The target is the putative uridine kinase C227.14 from Schizosaccharomyces pombe.

Target sequence: MALQVDAPDVSSYDELYNRAVELLKHQQRVLIGLAGGPGSGKSTLCAILAKAWNERFGSEIVKIIPMDGFHYSLEELDRFDNPEKARALRGAEWTFDADLFYSLVRLMKKITDRELYAPSFDHAIGDPVVDDICVEPKNRILIFEGNYLLLNKPPWSDACKLYDIKAYLPVEHSVARARVAHRHLVSGLCATEEEAIERTDRNDMINLTFVEKNMVTPDIVLQQLRLKTVKTSSL

Starting nanobody (VHH), numbered sequentially along the chain: QWQLVESGGGLVQAGGSLRLSCTASGFTFRRYYMGWYRQTAGNEREWVAYITFEGKTIYADSVKGRFTISRDNAKNTVYLQMNSLKPEDTAVYYCAAIPEPSGEYWHWGQGTPVTVSS

A model of the two together, with the target as the first chain:
């Protein structure tokens, strides 16, 4: 049975791929910092790129390290001076352990010959999972992805000095707003569309604006992922 | 100024045990991997073990099953329990914060010598 399906058009990202491959000729590991605000689609894009590039190489040369694993845990937020505010504004820059993230970026840049570990974030638990992502020597391209990777504020800006490639995925505000509100509703974080929109406007859209106003200049500005129609036997 | 101070080395017969300690100051200990390295005269330092931010342990093949690294974040201390020691384990042992806290150069302490006699 031949089906026509919409599939991601990864050819739009060949410049990023080609820069990373060129660097691999001269160094064991390439670090890509891929930033985008809430609702930009950066996590989906990174997953699609990693799959496509790993298939092209025939091995897991790409590993993704999401910034989400560096959220302060809910237990840690409860020890803040204002725990209600910290929980309500979770996702704001100051609700992440930026110093730990910077330590990890330095670690991954320096040590390339043995396994290392990074935390992940489990949406079902609603908290980080320690040591969940294993980075091995074969993982020569590391994509760090998150809201604040290019933020012009220490230690985020210090980490920017370590990325070989700084990439940014912009998003139109109306698109971001719709995406984030939908995610809040589907995930059960908000019970109604009105709650989801209100939460999005008071938290996520503020965070998006903060990123846009306070970022270092990226090396590459990426386009939003587009689909193209393909037959199922052609992938 | 950050500092790492190793202790616990000594002379031991093959098959014996030693416990090394390393006390850290001047940096936020929990935000670093901690590791042990060793060096024999005329050779580069070699990695022995490290422990992650959250306590996962990773070992060089030559010491797996014999050495155990641990950390006590409340005491800013990392340990290396060395069992079933072999003459080949003879070296000066150094601890390290990984990455280095200043972000520039490795600052190696004096280390703690371990001699394993046959």
């Amino acid at each position: 049975m031949a089906l026509q399906v919409d599939a991601p058009d990864v050819s739009s990202y060949d410049e990023l791929y080609n820069r990373a491959v060129e660097l691999l000729k001269h160094q064991q590991r390439v670090l890509i910092g891929l930033a985008g605000g809430p609702g930009s689609g950066k996590s989906t894009l990174c997953a699609i790129l990693a799959k496509a590039w790993n298939e092209r190489f025939g091995s897991e040369i790409v590993k993704i390290i999401p910034m989400d694993g560096f959220h302060y845990s809910l237990e840690e937020l409860d020890r803040f001076d204002n725990p209600e505010k910290a929980r309500a504004l979770r996702g704001a820059e100051w609700t992440f352990d930026a110093d730990l993230f910077y330590s990890l970026v330095r670690l991954m840049k320096k040590i390339t010959d043995r396994e290392l570990y990074a935390p992940s974030f489990d949406h079902a638990i609603g908290d980080p999972v320690v040591d969940d992502i294993c980075v091995e020597p074969k993982n020569r391209i590391l994509i760090f992805e998150g809201n604040y990777l290019l933020l012009n504020k220490p230690p985020w800006s210090d980490a920017c000095k370590l990325y070989d490639i700084k990439a940014y995925l912009p998003v139109e505000h109306s698109v971001a707003r719709a995406r984030v509100a939908h995610r809040h509703l589907v995930s059960g974080l908000c019970a109604t569309e009105e709650e989801a929109i209100e939460r999005t406007d008071r938290n996520d859209m503020i965070n998006l604006t903060f990123v846009e106003k306070n970022m270092v200049t990226p090396d590459i500005v990426l386009q939003q992922l587009r689909l193209k129609t393909v037959k199922t036997s052609s992938l | 100024q950050w500092q790492l101070v190793e202790s616990g080395g000594g002379l031991v017969q093959a098959g014996g045990s030693l416990r090394l300690s390393c006390t850290a100051s001047g940096f936020t200990f929990r935000r670093y991997y901690m590791g042990w390295y060793r060096q024999t005269a005329g050779n580069e330092r070699e990695w022995v073990a490290y422990i992650t931010f959250e306590g996962k342990t990773i070992y060089a093949d030559s010491v797996k099953g014999r050495f155990t690294i641990s950390r006590d974040n409340a005491k800013n201390t990392v340990y290396l329990q060395m069992n079933s020691l072999k003459p080949e384990d003879t070296a000066v042992y150094y601890c390290a914060a990984i990455p280095e806290p200043s972000g520039e150069y490795w600052h190696w302490g004096q280390g703690t010598p371990v001699t394993v006699s046959s």

All structures and changes in binding described here are a computational model's predictions, not measurements.

The first trial is E100D in the binder's CDR3, where E100 makes a backbone hydrogen bond to target R106. By the model's reckoning, the variant binds about as well as the starting design, so E100 stays. D100 only grazes R106, which suggests that the original contact adds little by itself.

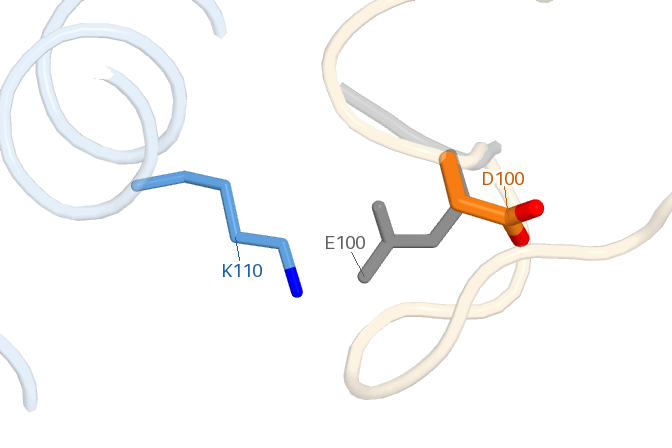
E100D beside target K110, with the old side chain in gray, the new one in orange and the target residue in blue. In every panel, a dashed line is a polar contact in that particular model; the text counts only contacts that most of the models share.

Next is Y33I in CDR1. Y33 rests against target L107 and L116 and hydrogen-bonds to the backbone of Y117. After this change, the binder is predicted to show a large loss in affinity relative to the start. The model cannot place the variant with confidence. Isoleucine is hydrophobic too, but it probably lacks the reach to cover both leucines, and its side chain cannot hydrogen-bond.

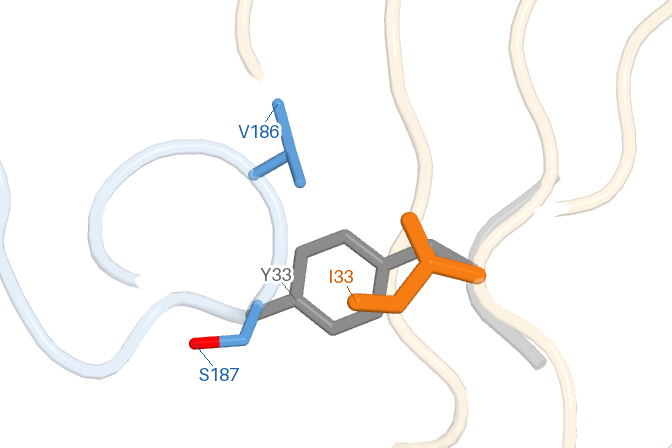
Y33I with target V186 and S187, the old binder overlaid on the new pose.

E104N swaps an acid for a shorter, neutral amide at a CDR3 position with no stable target contact. The variant's predicted affinity is far lower than that of the starting design. No reliable pose emerges, and the contacts do not explain the drop, though the lost charge may matter.

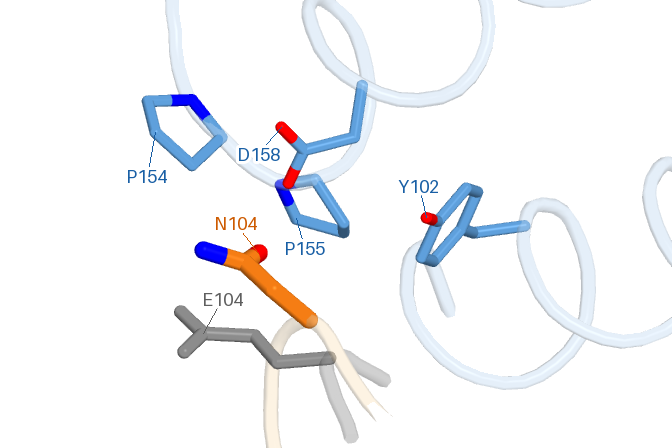
E104N with target Y102, P154, P155 and D158, the old binder overlaid on the new pose.

E104D shortens the same glutamate while keeping its charge. The model rates this variant a stronger binder than the start, making it the best design so far. D104 has no lasting contact with the target either. Since aspartate and asparagine are nearly the same size, their opposite results point to a preference for a short, negatively charged side chain, perhaps through loop shape or longer-range electrostatics.

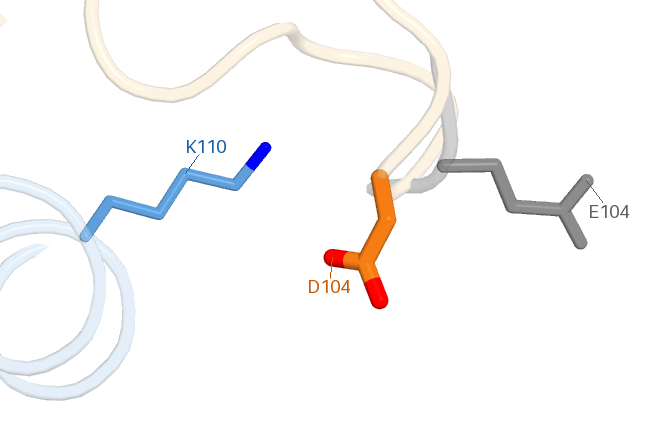
E104D, shown with target K110.

With D104 in place, K56M changes a CDR2 lysine that lies against target Y117 and D131. The binder is expected to lose a great deal of affinity relative to the best design so far. Its position on the target becomes uncertain. Methionine offers a similarly long, flexible chain, so the missing ingredient may be the positive charge near D131.

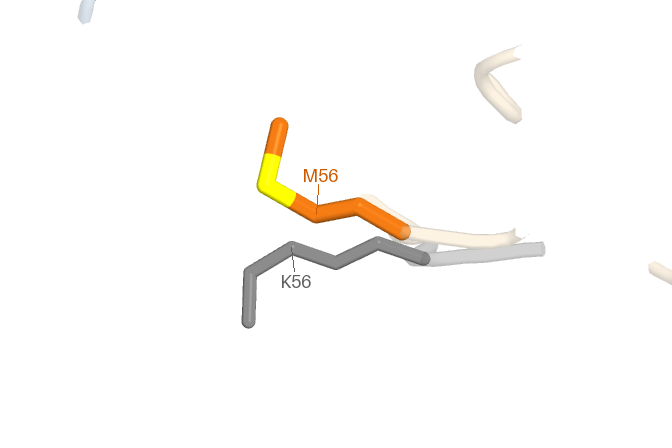
K56M, the old binder overlaid on the new pose, with no target residue close enough to draw.

Y50L, also in CDR2, replaces a tyrosine that contacts target R114 and L116 and hydrogen-bonds to the backbone of E115. Computed affinity is lower than for the best design so far. L50 keeps only the contact with R114. Either the ring or the hydrogen bond could account for the loss, since both go at once.

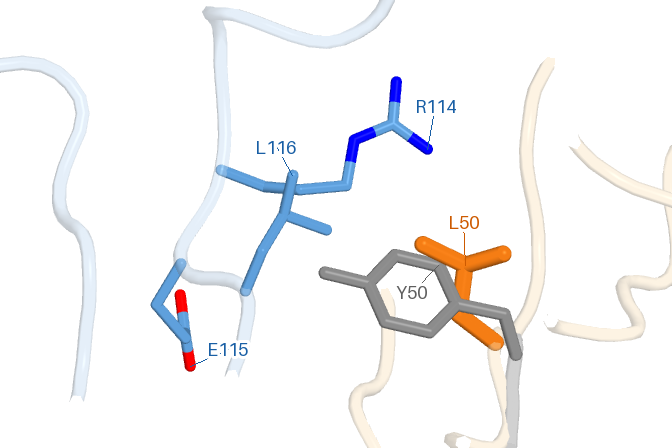
Y50L among target R114, E115 and L116.

Y50F removes only that tyrosine's hydroxyl, its link to the target's E115 backbone. By the model's reckoning, this is a stronger binder than the best design so far, and F50 is carried forward with D104. The ring still meets target R114 and L116 and now touches I111 as well. Taken with Y50L, this suggests that aromatic packing is what counts here. A hydroxyl must shed water to enter an interface, and its hydrogen bond may not repay that cost.

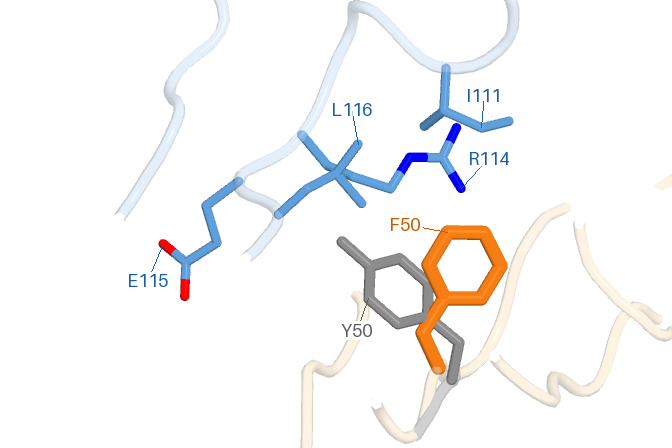
Y50F among target I111, R114, E115 and L116.

Back in CDR3, P101A changes a proline that only brushes target R106. Afterward, the binder is predicted to show a steep loss in affinity against the best design so far. The model finds no dependable binding arrangement. So light a contact hardly explains this, but proline restricts the backbone and may hold the loop in a shape that lets its neighbors engage.

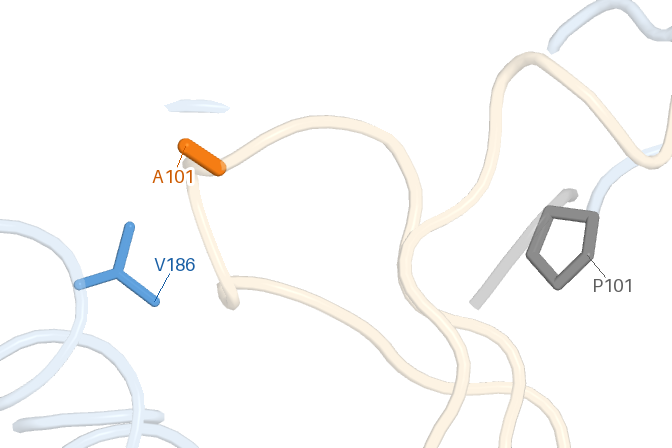
P101A with target V186, the old binder overlaid on the new pose.

K56Q puts a polar amide in place of the CDR2 lysine next to target Y117 and D131. Modelled affinity is far below that of the best design so far, and the pose is unresolved. Neither a greasy nor a polar neutral residue stands in for lysine, which strengthens the case that its charge matters.

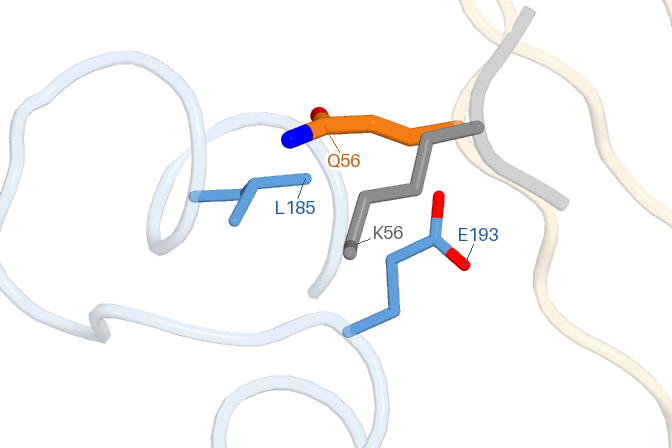
K56Q with target L185 and E193, the old binder overlaid on the new pose.

Y32W enlarges a CDR1 aromatic that makes glancing contact with the target's helical residues S103 and R106. The model judges the variant a much weaker binder than the best design so far and cannot settle on a placement. The bulkier indole may crowd the helix or disturb the binder's own loops, but the contacts leave this open.

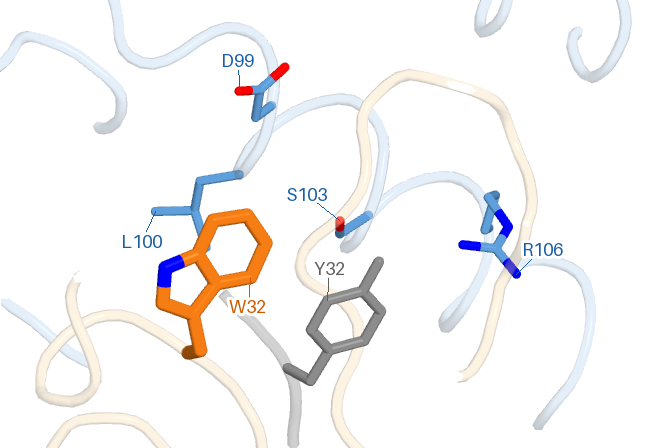
Y32W with target D99, L100, S103 and R106.

E54F changes a CDR2 glutamate that leans on V130 in a target loop. With it, the binder is expected to show a large gain in affinity over the best design so far, so F54 joins F50 and D104. The new ring contacts target P119, V130 and D131, while the binder's neighboring F53 picks up target S103. Phenylalanine likely suits the nonpolar proline and valine, and removing a negative charge near D131 may also help.

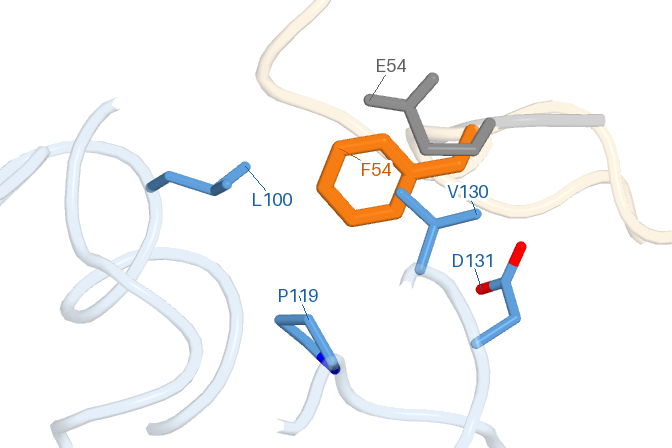
E54F with target L100, P119, V130 and D131.

I98K introduces a charge in CDR3, where I98 sits against target L107 and I111. Predicted affinity is far lower than for the best design so far. There is no trustworthy pose to inspect, but burying a lysine against two hydrophobic side chains would probably be costly.

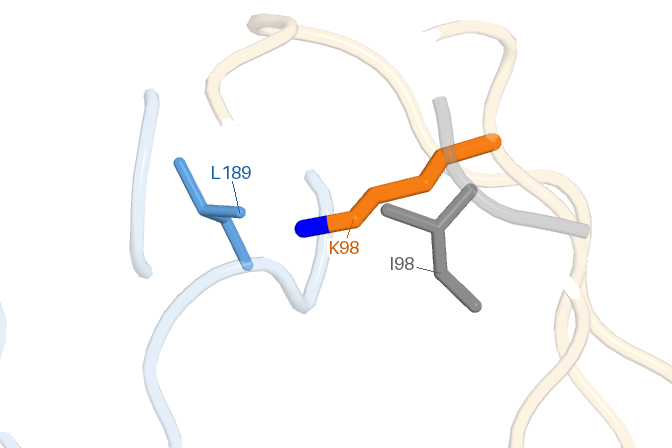
I98K with target L189, the old binder overlaid on the new pose.

F54L substitutes a smaller, branched side chain for the CDR2 ring that spans target P119, V130 and D131. By the model's estimate, this variant binds far more weakly than the best design so far. L54 reaches only V130. Elsewhere, binder Y32 gains a hydrogen bond to target R106, while binder F53 and P99 both lose touch with target S103. Leucine covers no more of the patch than glutamate does, so the broad ring seems to matter beyond simply removing the charge.

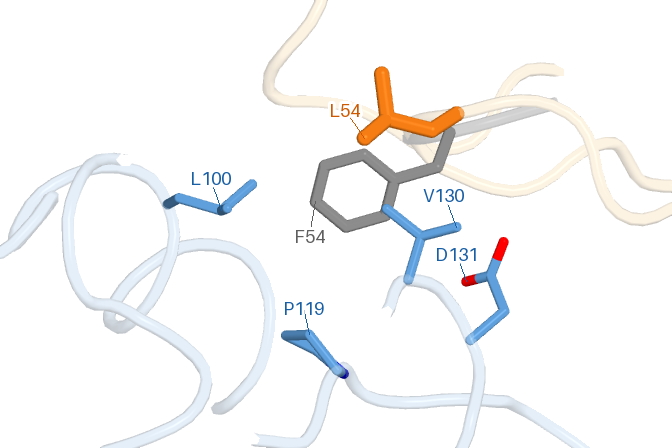
F54L with target L100, P119, V130 and D131.

Y33I is then tried in the design carrying F50, F54 and D104, replacing the CDR1 tyrosine that still contacts target L107 and L116 and bonds to the Y117 backbone. The binder is predicted to suffer a large loss in affinity relative to the best design so far, again with no convincing pose. The gains elsewhere apparently cannot make up for this tyrosine.

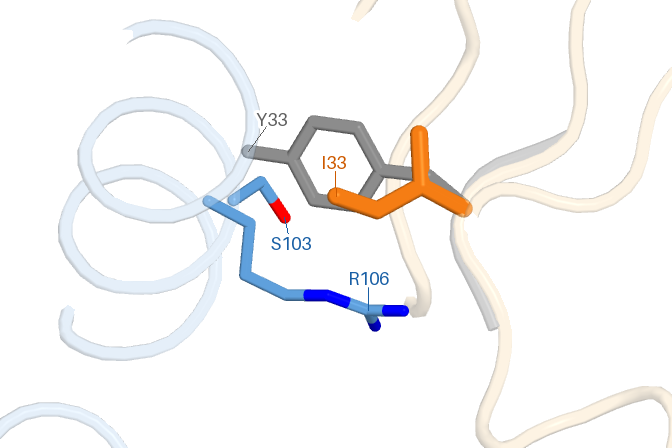
Y33I with target S103 and R106, the old binder overlaid on the new pose.

The best design overall combines Y50F, E54F and E104D. It has a confidently modelled interface and is predicted to bind far more strongly than the start.

Final sequence: QWQLVESGGGLVQAGGSLRLSCTASGFTFRRYYMGWYRQTAGNEREWVAFITFFGKTIYADSVKGRFTISRDNAKNTVYLQMNSLKPEDTAVYYCAAIPEPSGDYWHWGQGTPVTVSS

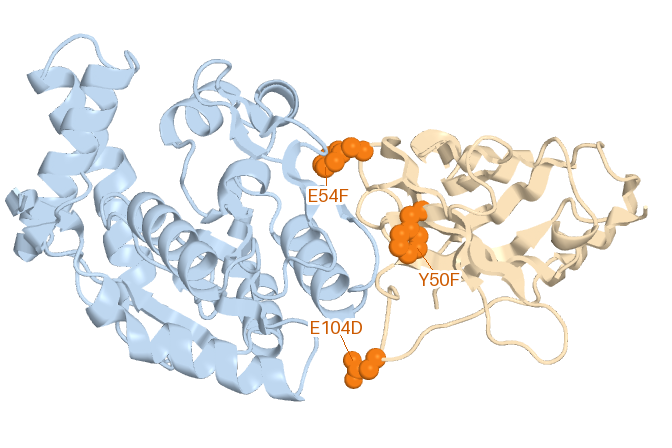
The whole final complex, with the target in pale blue, the binder in pale orange and the side chains changed by Y50F, E54F and E104D as orange spheres.

For this target, the predictions favor a binder that lays aromatic and other hydrophobic side chains across the helix around L100 to L107 and the adjoining strand and loops. That means tyrosine at binder position 33 for target L107, L116 and the Y117 backbone, phenylalanine at 50 for I111, R114 and L116, phenylalanine at 54 for P119 and V130, and a nonpolar residue such as isoleucine at 98 for L107 and I111. They also favor lysine at 56 near target D131, along with proline at 101 and aspartate at 104, although those last two make little or no direct contact.

Other binder residues complete the modelled interface. F53 covers target L100 and L104, R30 and R31 form salt bridges with target D97 (R31 also with D99), and T52 hydrogen-bonds to target D131, though no trial tests these four. Binder E100 pairs with target K110 in the final model, while aspartate does about as well there in the starting design.

The changes to avoid, going by the predictions, are trading the rings at 33, 50 or 54 for smaller aliphatic side chains, neutralizing 56 or 104, putting lysine at 98, replacing the proline at 101 with alanine, and enlarging Y32 to tryptophan.